A nanobody against a SnoaL-like domain-containing protein

A tryptophan on a helix of the target, a SnoaL-like domain-containing protein, is the landmark of this site, and both CDR1 and CDR3 of the starting nanobody meet it. All structures and binding outcomes here are computed, and none has been measured.

Target sequence: MELKDIANTLVDACRTQGETELLANHYHPDAVSVEAADYSGMGRETTGVEGIRGKHAWWNDTFEVHGGDVQGPFLHGNDRFAVIFKIECTEKATGERMDMTEVAIYTVADGKIVREEFFGTG

Starting binder: EVQLVESGGGVVQPGGSLRLSCAASGFPFSKYPMAWYRQAAGIERELIASILPDGEAKYVDSVKGRFTISRDNSENTMYLQMNSLRAEDTGLYYCARLHFYRVRFRYWGQGTLVTVSS

Modelled complex:
Amino acid sequence: MELKDIANTLVDACRTQGETELLANHYHPDAVSVEAADYSGMGRETTGVEGIRGKHAWWNDTFEVHGGDVQGPFLHGNDRFAVIFKIECTEKATGERMDMTEVAIYTVADGKIVREEFFGTG
Amino acid sequence: EVQLVESGGGVVQPGGSLRLSCAASGFPFSKYPMAWYRQAAGIERELIASILPDGEAKYVDSVKGRFTISRDNSENTMYLQMNSLRAEDTGLYYCARLHFYRVRFRYWGQGTLVTVSS
């Protein structure tokens, strides 16, 4: 897939809750995810699509998303794109409501996402 | 309401040991990463040890081999066993509830004071 096609696929998946298929079909198995901060105390990086899937599972079990926005993709060269996420959510355990903005930069190689790095305003 | 209550701090001589406890309530403890931070006078809190729900742990180099973080998910309690204590370990020790990703919102306890002096 060309960069534009992967970038549009990712944005569409994020808008339609298609992340399971996105990770299965469009992520390299060894893809690296880098968080904006060391949230878990285990470091900022997660290596491998299985670990990324685990983070998504934890998020879905712990938070309820009410709304938000996906802006992009913003293409760069032939191998990177950015997306802006706005997320309106509630933590299920506490009822605490949050609004967040997150910028993601994706790197593509051989038609697959090999790196995602997040930047938050936090 | 999330509550984290630290205990077990005190005064100890260099080379001594202490065991800290953090009693947690108001959330499903077994699903959340937890951590110990410490704060010496005049500096920012520093992460010293963290632990995942399954018990996997990470330590900063200055405490590795001397401190052991653990958790008992059935008792909603996290522990920090501190051995071979040094003067530079003096500080206020905080229990923290963390998140796996995306959310910076941390919950903190009130802290328990550890003083290492001869």
């Amino acid at each position: 897939m060309e960069l534009k096609d992967i970038a549009n696929t990712l944005v569409d998946a994020c808008r339609t809750q298609g992340e399971t298929e996105l990770l299965a079909n469009h992520y390299h198995p060894d893809a690296v995810s880098v968080e904006a901060a060391d949230y878990s105390g285990m470091g900022r990086e997660t290596t491998g699509v299985e670990g990324i899937r685990g983070k998504h599972a934890w998020w879905n079990d712990t938070f309820e998303v009410h709304g938000g926005d996906v802006q992009g993709p913003f293409l760069h060269g032939n191998d990177r794109f950015a997306v802006i996420f706005k997320i309106e959510c509630t933590e299920k355990a506490t009822g605490e409501r949050m609004d967040m903005t997150e910028v993601a930069i994706y790197t593509v190689a051989d038609g697959k996402i090999v790196r995602e790095e997040f930047f938050g305003t936090g | 309401e999330v509550q984290l209550v630290e205990s077990g701090g005190g005064v100890v001589q260099p080379g001594g040991s202490l065991r800290l406890s953090c009693a947690a309530s108001g959330f499903p403890f077994s699903k959340y990463p937890m951590a110990w931070y410490r704060q010496a006078a005049g500096i920012e809190r520093e992460l010293i040890a963290s632990i995942l729900p399954d018990g996997e742990a990470k330590y900063v180099d200055s405490v590795k081999g001397r401190f052991t973080i653990s958790r008992d998910n059935s008792e909603n309690t996290m522990y920090l066993q501190m051995n071979s204590l040094r003067a530079e370990d003096t500080g206020l020790y905080y229990c923290a509830r963390l998140h796996f990703y995306r959310v910076r919102f941390r919950y903190w306890g009130q802290g328990t004071l550890v003083t290492v002096s001869s």

Numbering is sequential along each chain and follows no antibody scheme. The tryptophan is target W58. Target W59, F63, I87, M98 and M100 offer more nonpolar surface to CDR3, while E91, E96 and E102 supply acidic groups. A target loop running from Y39 to M42 touches all three CDRs. Each trial mutates the parent, meaning the best design so far.

Trial 1. With R102V and R104Y in CDR3, predicted binding is worse than the parent's. Binder R102 lies against target W59 and I87 and forms a salt bridge with target E102. Valine gives these up for target M98 and M100, while the side chain at binder position 104 trades target Y39 for M98. Losing the charge pair is a plausible cost, though the two mutations are not separated. Neither is kept.

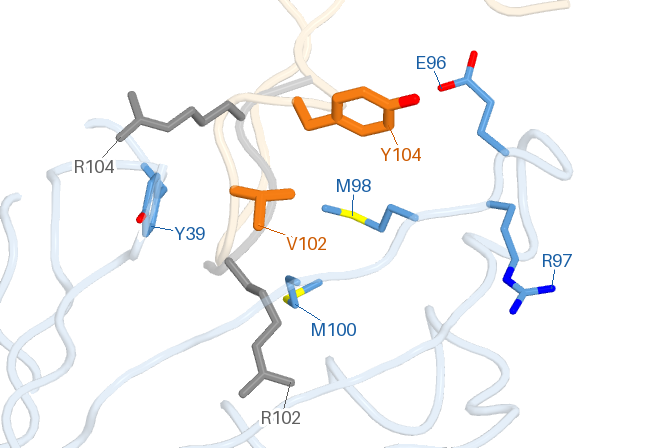
R102V and R104Y, with the old binder laid onto the new pose, old side chains in gray, new ones in orange, and target Y39, E96, R97, M98 and M100 in blue. Dashes in these pictures mark polar contacts in a single prediction; the description keeps to bonds found in a majority of the models.

Trial 2. After S50E in CDR2 and Y101L in CDR3, the binder is expected to hold the target far more loosely than the parent does. Binder S50 hydrogen-bonds to the backbone of target G41, and binder Y101 rests among target E35, K55, H56 and W59. The variant cannot be placed reliably, so its contacts are unknown. Glutamate may crowd the loop, or leucine may fail to fill the ring's space. Both are dropped.

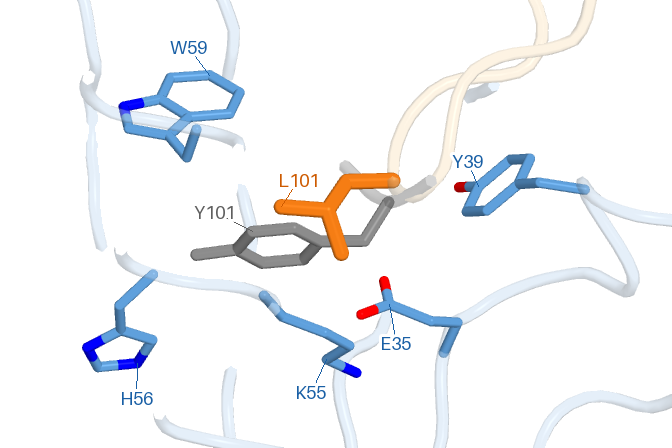
Y101L with target E35, Y39, K55, H56 and W59.

Trial 3. S50T is predicted to be detrimental to binding relative to the parent. Threonine keeps the hydrogen bond to target G41 and also touches M42, but binder P33 loses contact with target S40. The added methyl group may shift how the target loop sits between CDR1 and CDR2, so preserving the hydroxyl appears insufficient. Serine stays.

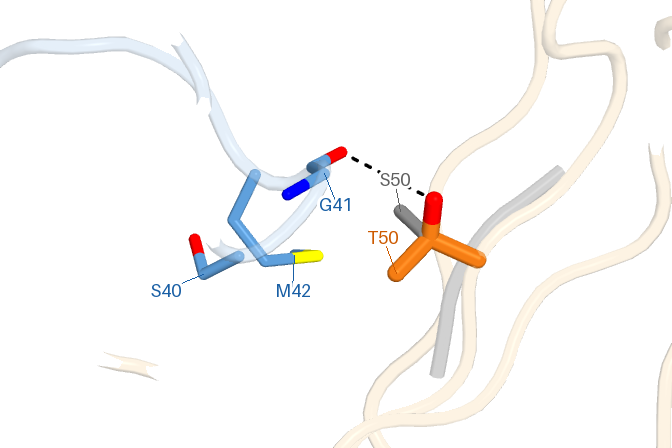
S50T with target S40, G41 and M42.

Trial 4. When P33G in CDR1 and Y107D in CDR3 enter the parent, modelled binding is greatly weakened. Binder P33 originally sits against target S40, and binder Y107 hydrogen-bonds to target E96. No dependable pose emerges for the variant. Glycine could loosen CDR1 and aspartate could repel the target's glutamate, but the loss cannot be assigned to either. The parent stands.

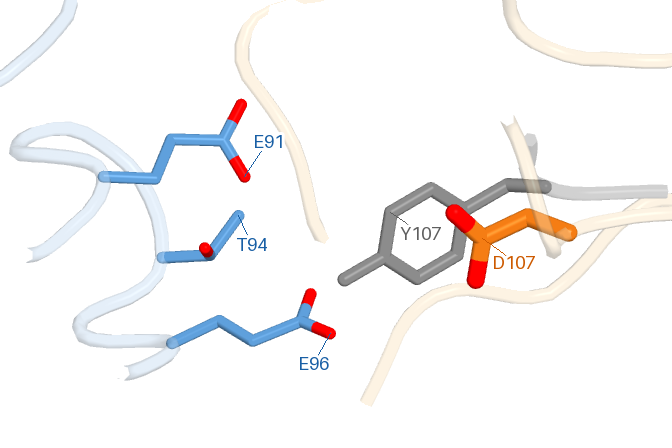
Y107D with target E91, T94 and E96.

Trial 5. Taken alone, the S50N variant is predicted to bind far less tightly than the parent. Its position on the target is too uncertain to show what becomes of the bond to target G41. Asparagine can form hydrogen bonds, but its larger amide probably does not fit where serine meets the backbone. It is discarded.

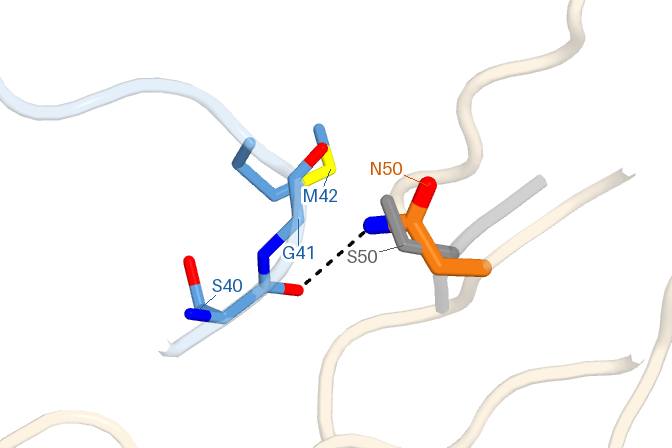
S50N with target S40, G41 and M42.

Trial 6. F100Y with V103L, both in CDR3, against the parent: computed binding is worse. Binder Y100 keeps target W58 and adds S40. Binder V103 touches target W59, F63, M98 and M100, whereas leucine retains only F63 and M98. Binder R102 also leaves target W59, gaining Y39 and a hydrogen bond to the T121 backbone. The larger side chains may together unseat CDR3 from the nonpolar patch. Neither is retained.

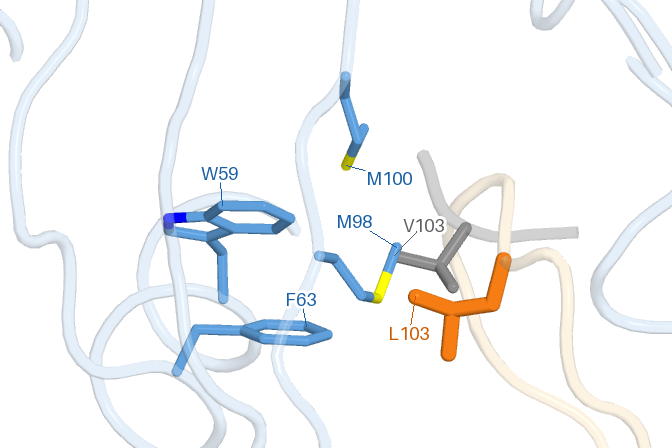
V103L with target W59, F63, M98 and M100.

Trial 7. Predicted binding after R102I and V103I is worse than the parent's. The salt bridge to target E102 disappears as binder I102 settles on target M98 and M100, and binder I103 moves to target Y39 and G122. Binder H99 also loses its backbone hydrogen bond with target S40. This suggests a rearranged CDR3 whose new packing does not repay the lost polar bonds. Both mutations are set aside.

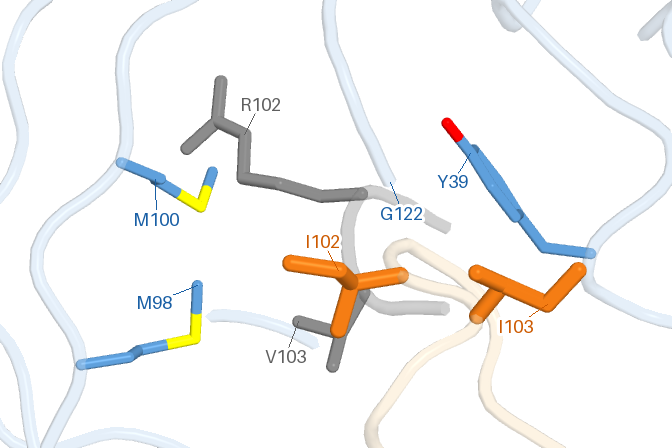
R102I and V103I, with the old binder laid onto the new pose, beside target Y39, M98, M100 and G122.

Trial 8. After S50F, the modelled hold on the target is far looser than the parent's. No trustworthy complex results. Phenylalanine removes the hydroxyl that bonds to target G41 and puts a bulky ring in its place. Every replacement tried here is larger than serine, which is consistent with a tight space. Binder S50 remains.

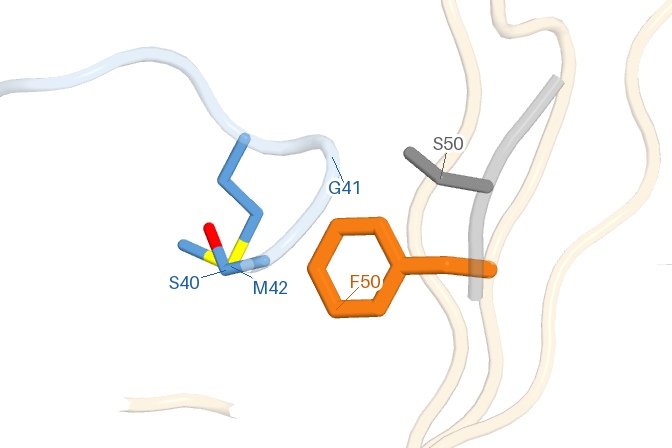
S50F with target S40, G41 and M42.

Trial 9. L52Y in CDR2 together with V103L is predicted to be strongly detrimental relative to the parent. Binder L52 leans on target M42 and binder V103 occupies the nonpolar patch, but the variant has no settled pose to compare. V103L still allows a pose in trial 6, so suspicion falls on the tyrosine or on the combination. Neither is carried forward.

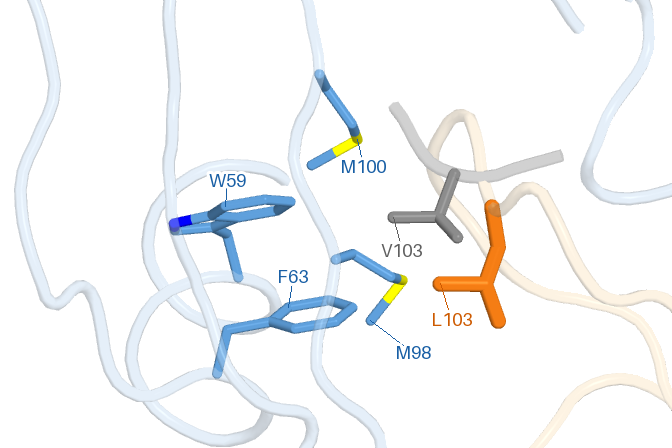
V103L among target W59, F63, M98 and M100.

Trial 10. Introducing F100P and F105L into the parent's CDR3 leaves predicted binding essentially unchanged. Proline still touches target W58, while binder L105 loses the phenylalanine's contact with target E96 and finds no steady partner. Binder H99 and Y101 gain hydrogen bonds to target E91 and the K55 backbone, respectively, as CDR1 loses packing on target T62 and S40. Gains may offset losses, and neither aromatic ring seems indispensable. The parent is retained.

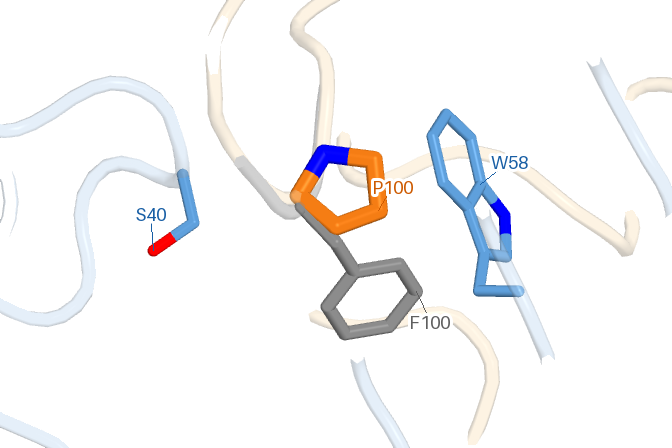
F100P with target S40 and W58.

Trial 11. The variant carrying Y101W and V103G is expected to bind less tightly than the parent. Tryptophan keeps target K55 and W59 and reaches W58, but gives up E35 and H56. Glycine has no side chain to fill the valine's place and only grazes target Y39 and M98. Binder R102 also comes away from target W59 and I87. Poorer nonpolar packing is a likely cause, with either mutation possibly contributing. Both are dropped.

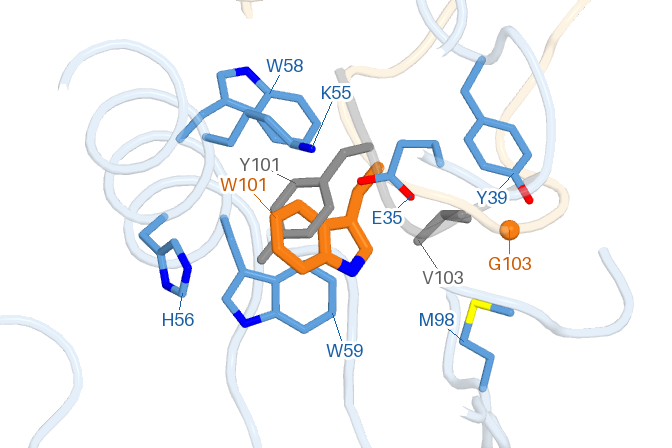
Y101W and V103G with target E35, Y39, K55, H56, W58, W59 and M98.

Trial 12. R102I alone, against the parent: computed binding is worse. Isoleucine touches target M98 and G122, abandoning W59, I87 and the salt bridge with E102, and binder V103 slips off target F63. This isolates a cost at binder position 102 and agrees with trials 1 and 7. Arginine probably suits the spot because its long chain packs on nonpolar surface while its charged tip reaches the acid. It stays.

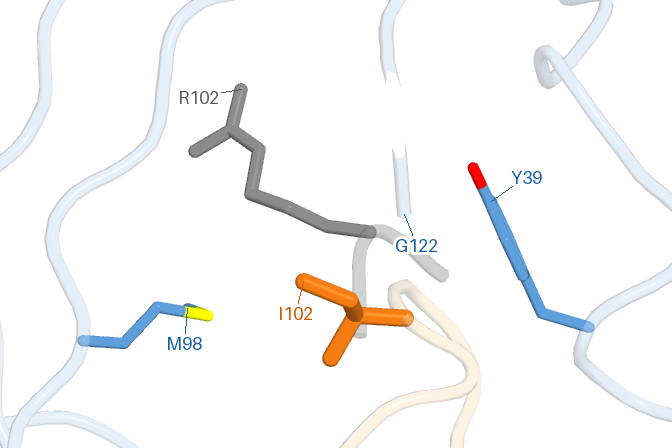
R102I, with the old binder laid onto the new pose, beside target Y39, M98 and G122.

Trial 13. With A57T in CDR2 and H99M in CDR3, predicted binding is better than the parent's. Binder position 57 only brushes target M42, before and after. Methionine preserves the histidine's backbone hydrogen bond with target S40 and its contact with W58, and extends to F63. A flexible nonpolar chain plausibly fits these aromatic rings better, although a contribution from A57T cannot be excluded. Both mutations pass into the new parent.

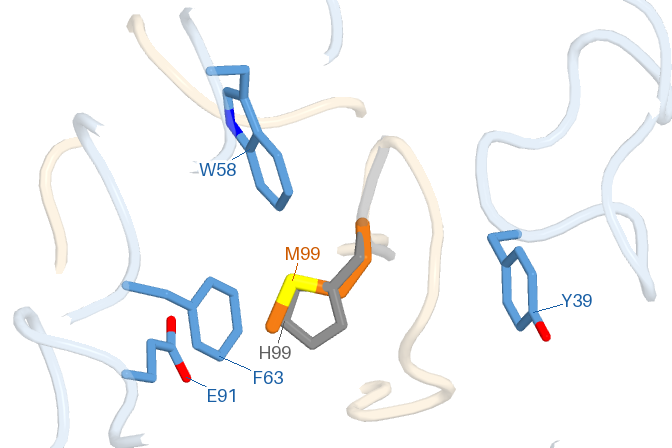
H99M with target Y39, W58, F63 and E91.

Trial 14. After M99Q, the binder is predicted to hold the target more loosely than the new parent does. Glutamine keeps the backbone bond with target S40 and the contact with W58 but loses F63, while binder R104 picks up target G122. Because glutamine is about as long as methionine, the result points to nonpolar character as the useful property. Methionine stays.

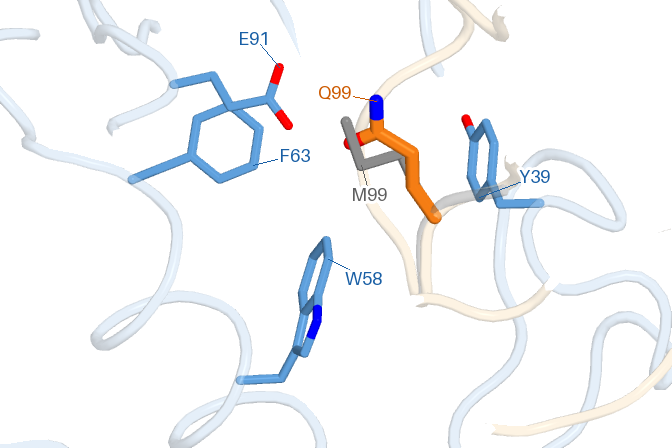
M99Q with target Y39, W58, F63 and E91.

Trial 15. F100L is predicted to benefit binding relative to the parent. Leucine rests on target W58 just as phenylalanine does. Against the parent's model, binder Y101 gains contact with target H56 and binder R104 with target G122, while binder K31 loses a salt bridge to target D61. The smaller side chain may let CDR3 settle more comfortably, but its own contacts do not explain the gain. F100L joins the parent.

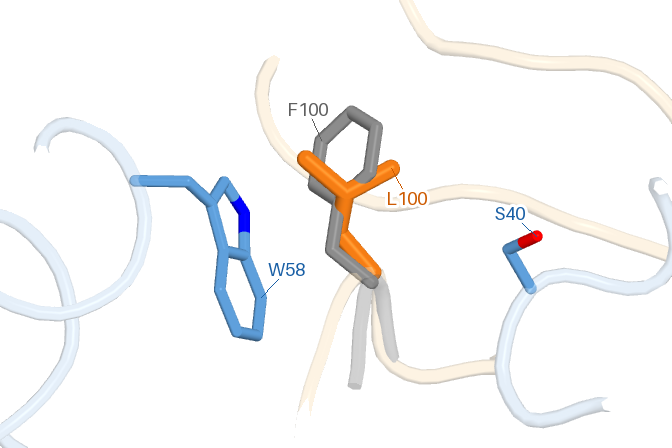
F100L with target S40 and W58.

Trial 16. When Y32W is introduced into the parent's CDR1, modelled binding is greatly weakened. Tryptophan still lies against target W58 and T62 and touches E91, but the tyrosine's hydrogen bond to E91 is gone. Binder P33, Y101 and V103 lose contact with target S40, H56 and F63, respectively. The larger ring seems both to forfeit a polar anchor and to disturb the wider fit. Tyrosine is kept.

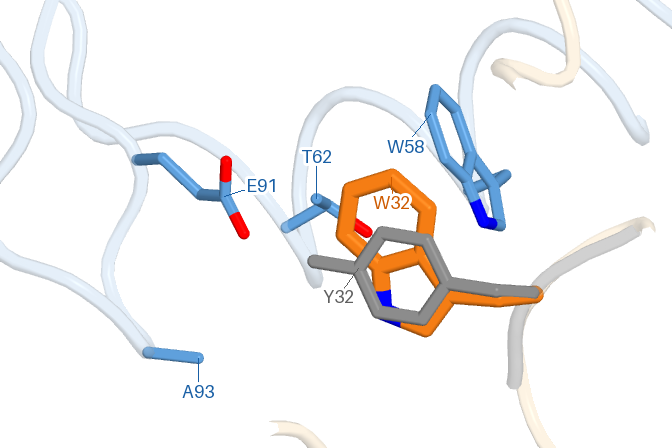
Y32W with target W58, T62, E91 and A93.

The best design is the one from trial 15, carrying A57T, H99M and F100L. Its predicted binding is far better than that of the starting binder, and its interface is modelled with confidence.

Final binder: EVQLVESGGGVVQPGGSLRLSCAASGFPFSKYPMAWYRQAAGIERELIASILPDGETKYVDSVKGRFTISRDNSENTMYLQMNSLRAEDTGLYYCARLMLYRVRFRYWGQGTLVTVSS

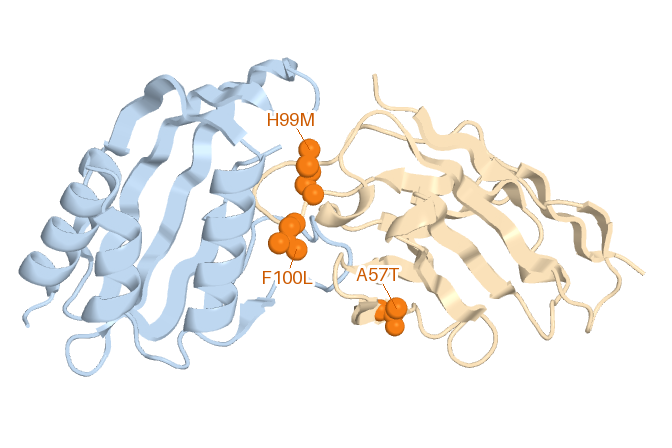
The whole final complex, with the target in pale blue, the binder in pale orange and the side chains that differ from the start as orange spheres.

Against this target, the predictions favor a CDR3 that covers the aromatic and methionine surface with well-fitted side chains. At binder position 99 they prefer methionine to glutamine, and at 100 leucine to phenylalanine. Both preferred residues lie on target W58, although the methionine's contact with target F63 does not recur in the final model. Binder Y101 spans the target helix from K55 to W59, and binder V103 sits among target W59, F63, M98 and M100. The case for keeping these two rests only on paired mutations.

Around that core, the predictions favor polar partners for the target's acids and loop backbone. The clearest are binder R102 for target E102, binder Y32 for target E91, and the small hydroxyl of binder S50 for target G41. The final model also pairs binder R97 with target E91, binder R106 and Y107 with target E96, and the backbone of binder M99 with that of target S40. On the binder, the predictions argue against enlarging S50, putting tryptophan at 32, replacing M99 with a polar amide, or trading R102 for a short nonpolar side chain.